# Remodeling a minibinder for ribosome-binding factor A

Our starting design is a 94-residue minibinder aimed at ribosome-binding factor A from Bacillota. Every structure and binding effect described here comes from computer prediction, not from experiment.

Target sequence: MSIKQERLNQIIFKEVSEIIQFSLKDPNIGFVTITDVQVTNDYSYATIYVSFLGKQERNEAGIKALNHGKGFIRSELAKKLTIRKVPELLFKLDETLTKSRKIDAILQEIKKDDK

Starting binder: SNRRYRVTLVPLDDSTLALMIEMGNRVVAGRVRGISRAEYRRILARFGMTETSEISGDTLLRLLKRNARKALRNGDEDRAEMLAEVIAMVEAAQ

Folding the sequences together gives this model.
């Protein structure tokens, strides 16, 4: 992977994270974790790997919401980039991210402290 | 651990905050509803933060746990579960 390609991956990583957070108004997108960006060698496509926090069903709703908004996200990204070819975006679930089994324990501790 | 995290906390409107946490090779992003601008200013002051701050893992955990307790008191179990997952990620990284 070229130095130019790595720099573009990092720029897309940061800018897309900000666009999702600050510009996308879809209420169905909850808390999202963005873990990786992979741009093709010809810069035609950028795959953005994500996971959604909370219950398992949020993955389906979240990925659907991101893909519904990907045209808007790409348009906002194009305003921030100075390159001639802005890649098409594809959002995929990050299958390598292992969710913690400690959620119930953390919530029980928080409930005990709520006095 | 002495790990520090870049945290961005910015109002989007009179009742919604944008939260972004940079955790090494990951970014966690989400929106927290039901937070007035006055409460936002109190959060920044309480935790020694500006809109974008580098804070310790311990400070970040205190912030997250406080908000998770508030979500539970308000009956917002979905938000409490999401915040608990972020808490778990920070604890694992410590």
């Amino acid at each position: 992977m070229s130095i130019k390609q790595e720099r573009l991956n990092q720029i897309i990583f940061k800018e897309v994270s900000e666009i999702i957070q600050f510009s996308l108004k879809d209420p169905n997108i909850g808390f999202v974790t963005i873990t990786d960006v992979q741009v093709t060698n010809d810069y035609s496509y950028a795959t953005i790997y994500v996971s959604f926090l909370g219950k398992q069903e949020r993955n389906e709703a979240g990925i659907k919401a991101l893909n519904h908004g990907k045209g808007f996200i790409r348009s906002e990204l194009a305003k921030k980039l100075t390159i001639r070819k802005v890649p098409e975006l594809l959002f995929k679930l990050d299958e390598t991210l292992t969710k913690s089994r400690k959620i119930d324990a953390i919530l029980q501790e928080i409930k005990k402290d709520d006095k | 651990s002495n790990r520090r995290y870049r945290v961005t906390l910015v109002p989007l409107d009179d009742s919604t905050l944008a939260l972004m946490i940079e955790m090494g090779n990951r970014v966690v992003a989400g929106r927290v509803r039901g937070i007035s601008r006055a409460e936002y200013r109190r959060i920044l002051a309480r935790f020694g933060m500006t809109e974008t701050s580098e804070i310790s893992g311990d400070t970040l955990l205190r912030l997250l746990k406080r908000n998770a307790r508030k979500a539970l008191r308000n009956g917002d179990e979905d938000r409490a579960e999401m915040l608990a997952e972020v808490i778990a990620m920070v604890e694992a990284a410590q």

The binder holds on with both strands and helices. Its third strand pairs with a target strand, with backbone hydrogen bonds running from binder Val27 and Ala29 to target Ile34 and Val32. Its first and second strands lean against the target helix carrying Ser17, Glu18, Gln21 and Phe22. Its second and third helices meet the target's Leu53, Arg58 and C-terminal helix, including Ile103, Ile106, Leu107 and Ile110.

Each step makes substitutions in the binder and compares the result with the parent sequence, the best design up to that point.

## Step 1: Leu12Phe

Leu12Phe is predicted to diminish binding sharply. Leu12, on the binder's first strand, rests against target Phe22. Two aromatic rings can pair well, but this variant cannot be placed on the target with confidence. The rigid, bulkier ring may not fit the space that leucine occupies.

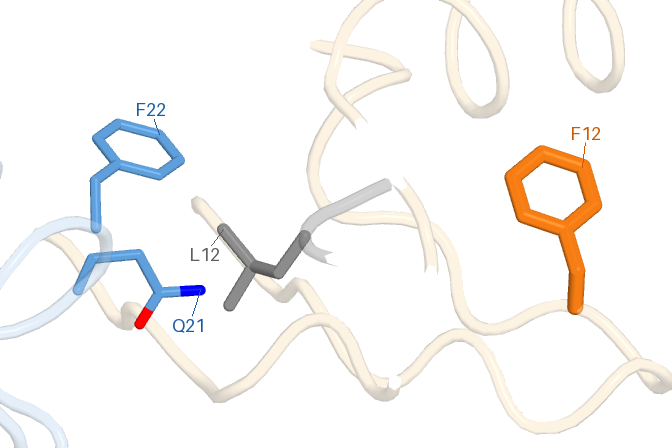
Leu12Phe overlaid on the parent's pose near target Gln21 and Phe22, with the old side chain in gray, the new one in orange and target residues in blue. Dashes in these pictures mark polar contacts in a single prediction; only those that persist from model to model count as bonds in the text.

## Step 2: Arg26Gln/Val28Leu

With Arg26Gln/Val28Leu, predicted affinity is lower. Both positions lie on the binder's pairing strand, where Arg26 touches target Thr33 and Thr35, and Val28 touches Thr33. The variant has no reliable pose. Glutamine gives up length and charge, while leucine lacks the beta branching that suits strands, so either could be responsible.

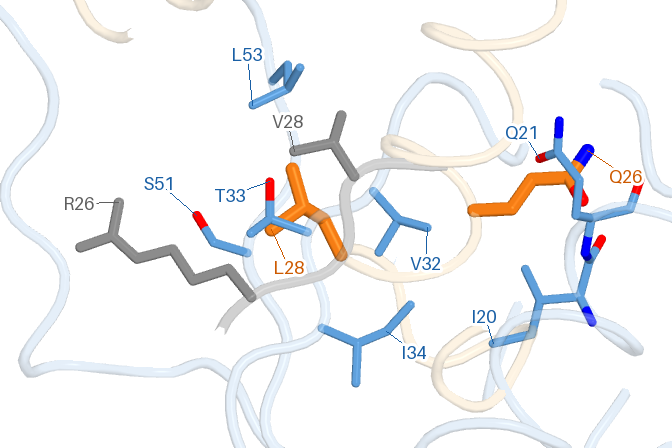
Arg26Gln/Val28Leu overlaid on the parent's pose near target Val32, Thr33 and Ile34.

## Step 3: Val10Phe/Val27Trp

Predicted affinity is essentially unchanged by Val10Phe/Val27Trp. On the binder's first strand, Phe10 makes fuller contact with target Phe22 than valine did. Trp27 keeps the backbone bond to target Ile34 and the contacts with Phe13 and Ser17, and also reaches Lys14.

Those gains may be offset elsewhere, since binder Leu19 loses its backbone hydrogen bond to target Gln21 and binder Asp78 its salt bridge to target Arg58. The parent sequence stays.

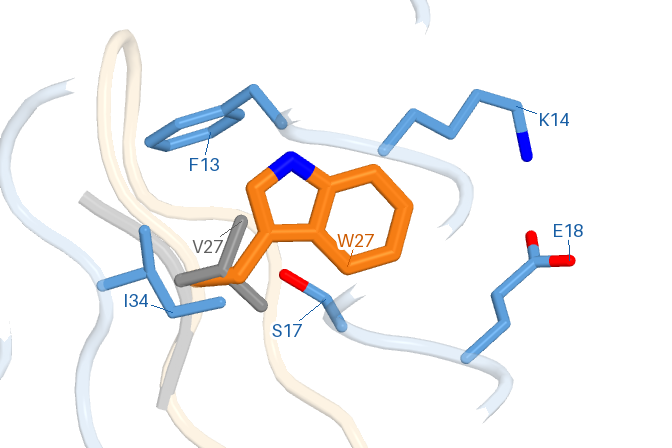
Val27Trp beside target Phe13, Lys14, Ser17 and Ile34.

## Step 4: Met82Glu

Met82Glu is predicted to boost binding greatly. Met82, on the binder's third helix, lies against target Leu53 and Arg58 but cannot complement the arginine's charge. Glutamate forms a salt bridge with Arg58, while keeping the Leu53 contact and adding one with Phe31.

The likely advantage is a side chain that supplies both a short hydrocarbon stretch and a negative tip. Contacts around target Gln21 also rearrange, with its hydrogen bond shifting from the backbone of binder Leu19 and Gly30 to that of Ala29. Glu82 joins the parent sequence.

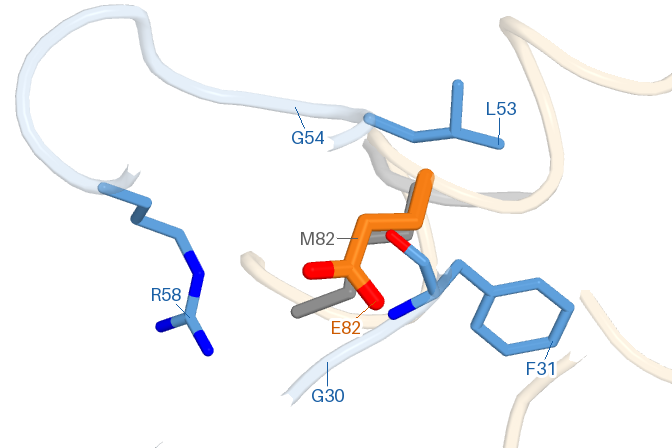
Met82Glu among target Phe31, Leu53 and Arg58.

## Step 5: Arg26Ala

The predicted effect of Arg26Ala is strongly negative. In the parent, this strand residue lies against target Thr33, and without it the binding pose becomes uncertain. Arginine's long stem may help cover the paired strands in a way a methyl group cannot. That reading also fits the loss in step 2, where the shorter glutamine was one of the substitutions.

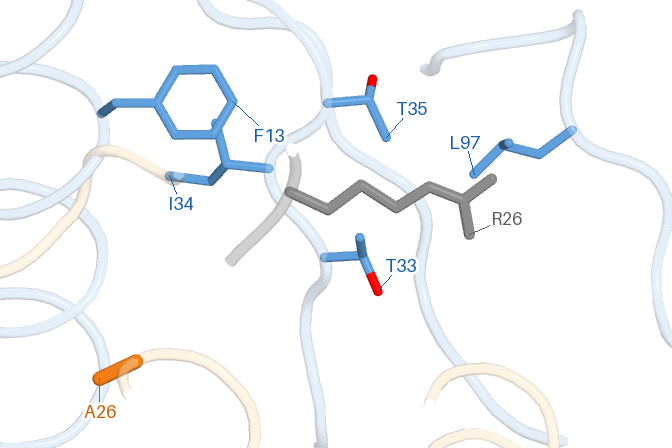
Arg26Ala overlaid on the parent's pose near target Thr33, Ile34 and Thr35.

## Step 6: Val27Ala/Met89Asn

Predicted affinity decreases steeply with Val27Ala/Met89Asn. Binder Ala27 retains the backbone bond to target Ile34 and still touches Phe13, but no longer reaches Ser17. On the third helix, Met89 only grazes target Thr33, and asparagine merely brushes Thr33 and Leu53. Binder Thr8 and Arg31 also slip away from target Phe22 and Gln21, respectively.

Position 27 may need some bulk, which would fit the tolerance for tryptophan. However, asparagine is a poor helix former and could contribute too.

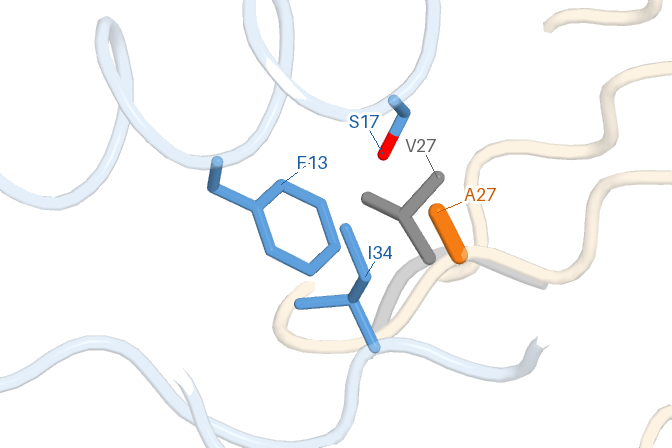
Val27Ala beside target Phe13, Ser17 and Ile34.

## Step 7: Ala84Lys/Glu85His

For Ala84Lys/Glu85His, predicted affinity is far lower. On the binder's third helix, Ala84 nestles against target Ile106 and Leu107. Glu85 contacts target Leu53 and Ile103 and hydrogen-bonds to the backbone of Gly54.

No dependable pose emerges for the variant. A long, charged lysine may crowd the hydrophobic patch, and histidine may fail to reproduce the hydrogen bond, but their effects cannot be separated.

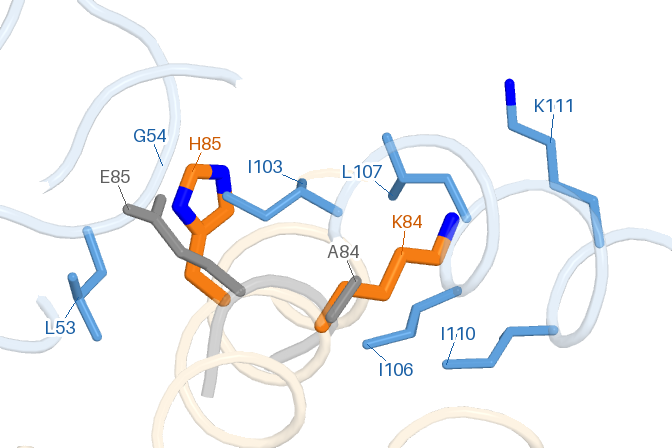
Ala84Lys/Glu85His near target Leu53, Gly54, Ile103, Ile106 and Leu107.

## Step 8: Leu72Val/Glu82Leu

Leu72Val/Glu82Leu has a large negative predicted effect. Leu72, on the binder's second helix, touches target Lys111, while Glu82 sits by target Phe31 and Leu53 and pairs with Arg58. The variant's placement is unreliable.

Leucine at 82 cannot make the salt bridge, a plausible cost given step 4. Valine at 72 is shorter and less comfortable in a helix, so it may share the blame.

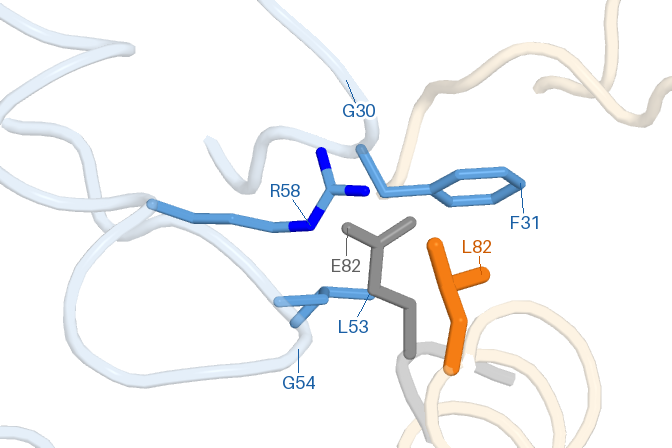
Glu82Leu near target Phe31, Leu53 and Arg58.

## Step 9: Glu91Val

Predicted affinity decreases with Glu91Val. Near the end of the binder's third helix, Glu91 only skims target Ile106, and valine makes no consistent target contact. Farther away, binder Arg31 stops resting against target Gln21. These small changes do not readily explain the loss, though valine's weaker preference for helices could matter.

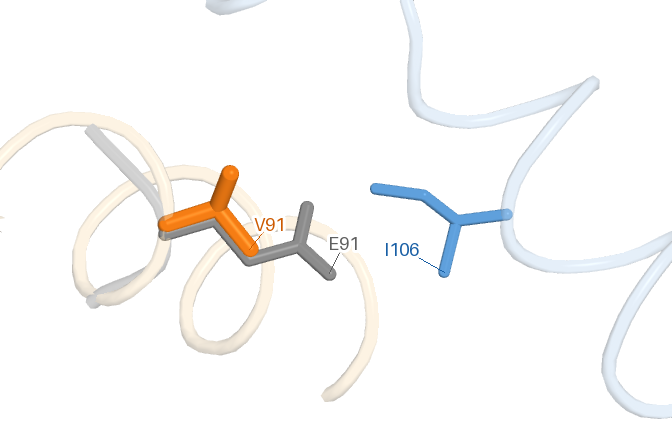
Glu91Val near target Ile106.

## Step 10: Ala29Gly

With Ala29Gly, predicted affinity is higher. Ala29, on the binder's pairing strand, both touches and hydrogen-bonds to target Gln21. Glycine gives up those interactions but keeps the backbone bond to target Val32.

Gln21 instead hydrogen-bonds to the backbone of binder Gly30 and contacts Met20, while losing its packing with Arg31. This local rearrangement may be favorable, but the contacts offer no clear reason for the gain. Gly29 is carried forward alongside Glu82.

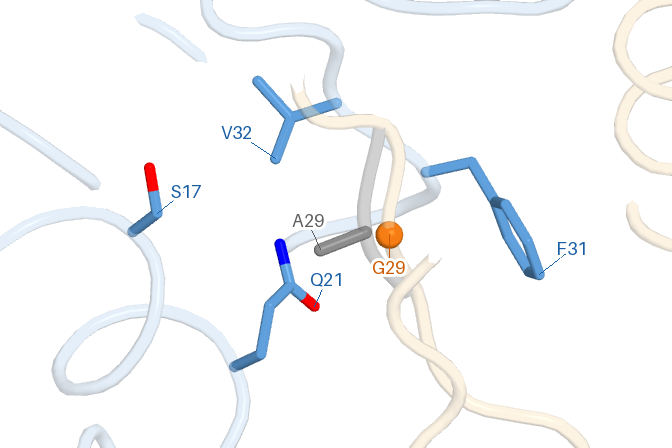
Ala29Gly beside target Ser17, Gln21, Phe31 and Val32.

## Step 11: Met20His

Met20His is predicted to diminish binding. From the binder's second strand, Met20 spreads across target Ser17, Glu18, Gln21 and Phe22. Histidine adds a hydrogen bond to Ser17 and still touches Phe22, but loses Glu18 and Gln21. A flexible chain seems to cover this helix better than a compact polar ring.

Other shifts may add to the cost. Binder Glu22 comes close to the like-charged target Glu18, and binder Glu82 loses a hydrogen bond to the backbone of target Phe31.

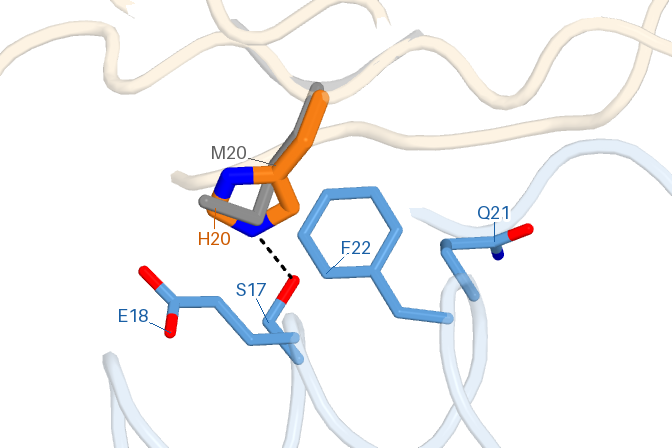
Met20His against target Ser17, Glu18, Gln21 and Phe22.

## Step 12: Arg69Ser

Predicted affinity is much lower for Arg69Ser. Arg69 extends from the binder's second helix to target Ile110 and Asp114, and replacing it leaves no trustworthy pose. Arginine suits this spot, offering a long stem for the isoleucine and positive charge near the aspartate. Serine probably lacks the reach to serve either.

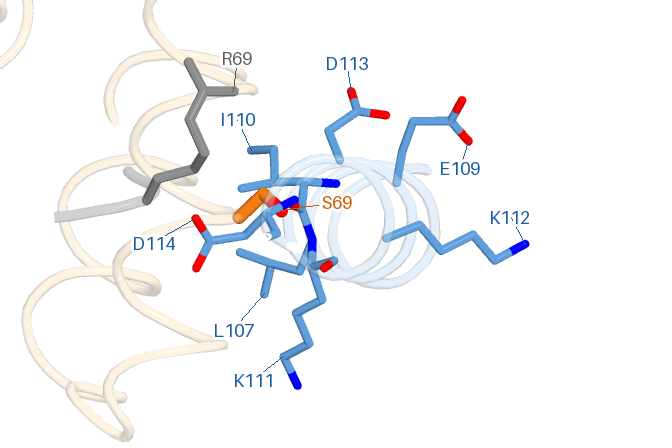
Arg69Ser overlaid on the parent's pose near target Ile110, Asp113 and Asp114.

## Step 13: Ala18Tyr

The predicted effect of Ala18Tyr is roughly neutral. Ala18, on the binder's second strand, touches only target Phe22. Tyrosine also covers Ser17, Glu18 and Gln21, hydrogen-bonding to Ser17 and the Glu18 backbone. Binder Glu22 gains a salt bridge to target Lys14 as well.

However, binder Met20 loses its hold on target Ser17 and Glu18. Tyrosine appears largely to take over surface that a neighbor already covered, and it is not retained.

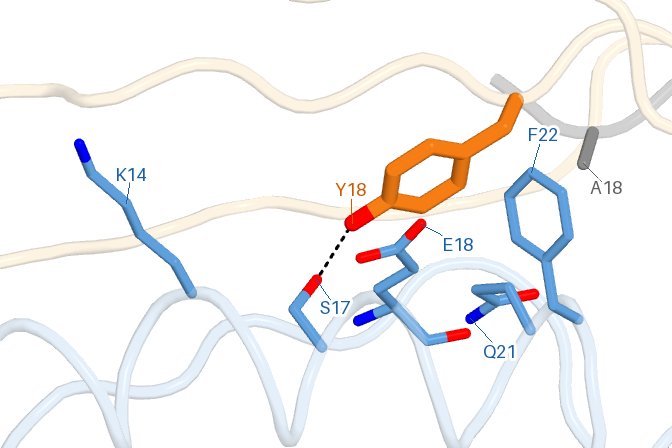
Ala18Tyr against target Ser17, Glu18, Gln21 and Phe22.

## Step 14: Glu81Leu/Glu82Gly

Glu81Leu/Glu82Gly is predicted to diminish binding severely. On the binder's third helix, Glu81 has only glancing contact with target Lys55, Ile103 and Leu107. Glu82 is much more involved, touching target Phe31 and Leu53, hydrogen-bonding to the Phe31 backbone and pairing with Arg58.

The variant has no well-defined pose. Glycine removes the whole side chain at 82 and may loosen the helix, making it the likelier cause, though this pair alone cannot settle the matter.

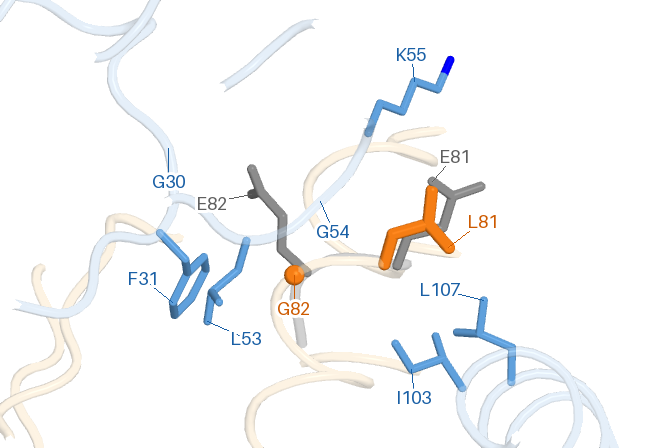
Glu81Leu/Glu82Gly near target Phe31, Leu53, Lys55, Ile103 and Leu107.

## Step 15: Glu81Leu

On its own, Glu81Leu leaves predicted affinity about the same. Leucine settles against target Gly54, and binder Ala68 and Glu85 gain contacts with target Ile110 and Lys99, respectively. Meanwhile, binder Asp78 and Glu82 lose some packing with target Arg58.

The parent keeps Glu81. Since leucine is tolerated here, the previous step's large loss points to Glu82Gly.

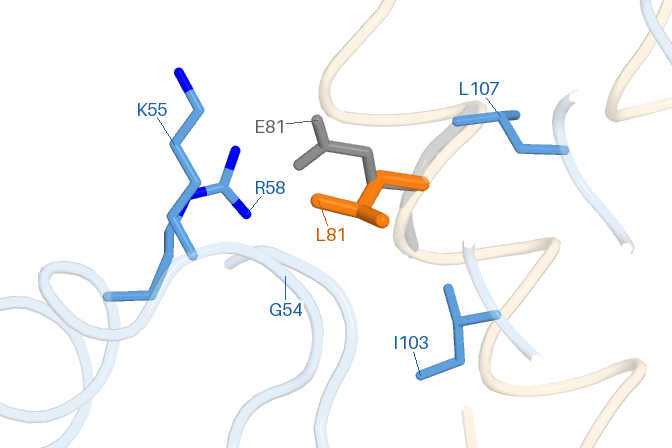
Glu81Leu near target Gly54, Lys55 and Arg58.

## Step 16: Leu12Asp/Gly29Leu

Predicted affinity increases with Leu12Asp/Gly29Leu. By now, binder Leu12 barely reaches target Gln21 and Phe22, and aspartate makes only faint contact with Lys25. Leu29 changes much more. It preserves the backbone bond to target Val32 and fits its side chain among Ser17, Ile20, Gln21, Val32 and Ile34. Target Gln21 also gains hydrogen bonds with binder Arg31 and the Leu19 backbone, although it loses contact with Met20.

Filling this largely hydrophobic pocket is a plausible source of the gain, but neither substitution is tested alone. Since glycine also outperformed alanine, position 29 follows no simple rule of size. Both substitutions are kept.

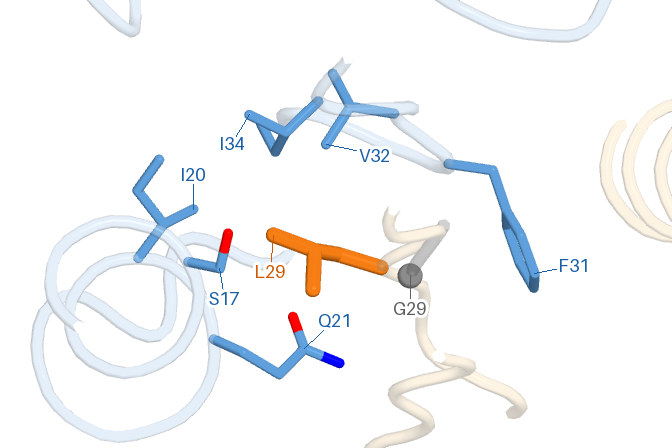
Gly29Leu among target Ser17, Ile20, Gln21, Val32 and Ile34.

## The final design

The best design overall carries Leu12Asp/Ala29Leu/Met82Glu relative to the start. Its predicted affinity is far higher than the starting binder's, and its interface is modelled with confidence.

Final binder: SNRRYRVTLVPDDDSTLALMIEMGNRVVLGRVRGISRAEYRRILARFGMTETSEISGDTLLRLLKRNARKALRNGDEDRAEELAEVIAMVEAAQ

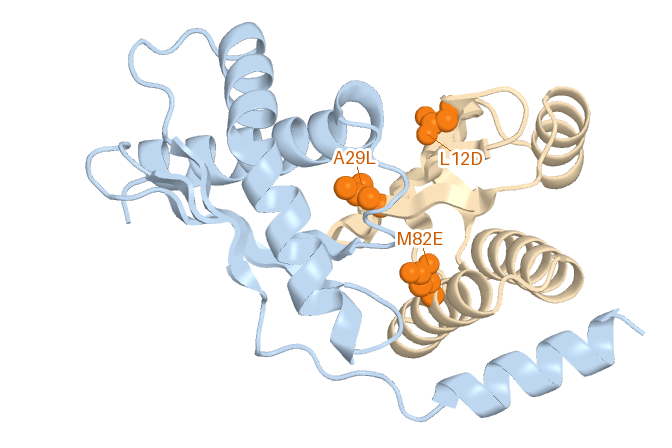
The whole final complex, with the target in pale blue, the binder in pale orange and the side chains that differ from the start as orange spheres.

## What this target wants

The predictions favor a binder strand that pairs with target Val32 and Ile34. Along it, they favor a long arginine at 26 beside target Thr33, and probably at least valine's bulk at 27 against target Phe13. Leucine at 29 fills the pocket by target Ile20 and Ile34, with the caveat that it was tested only together with Asp12. On the neighboring strand, flexible Met20 fares better than histidine against the target helix.

On the binder's helices, the clearest preference is glutamate at 82, which pairs with target Arg58 while touching Phe31 and Leu53. The long, positive Arg69 is favored beside target Ile110 and Asp114. Small Ala84 against the target's hydrophobic C-terminal helix and Glu85 by target Gly54 look worth preserving, though they were only changed together.

The predictions argue against removing the charge at 82, shortening either Arg26 or Arg69, and placing phenylalanine at 12 or valine at 91. Extra bulk at 10 and 27 together, or at 18, and a hydrophobic residue at 81 bring no clear predicted benefit, perhaps because their new contacts come at the expense of existing ones.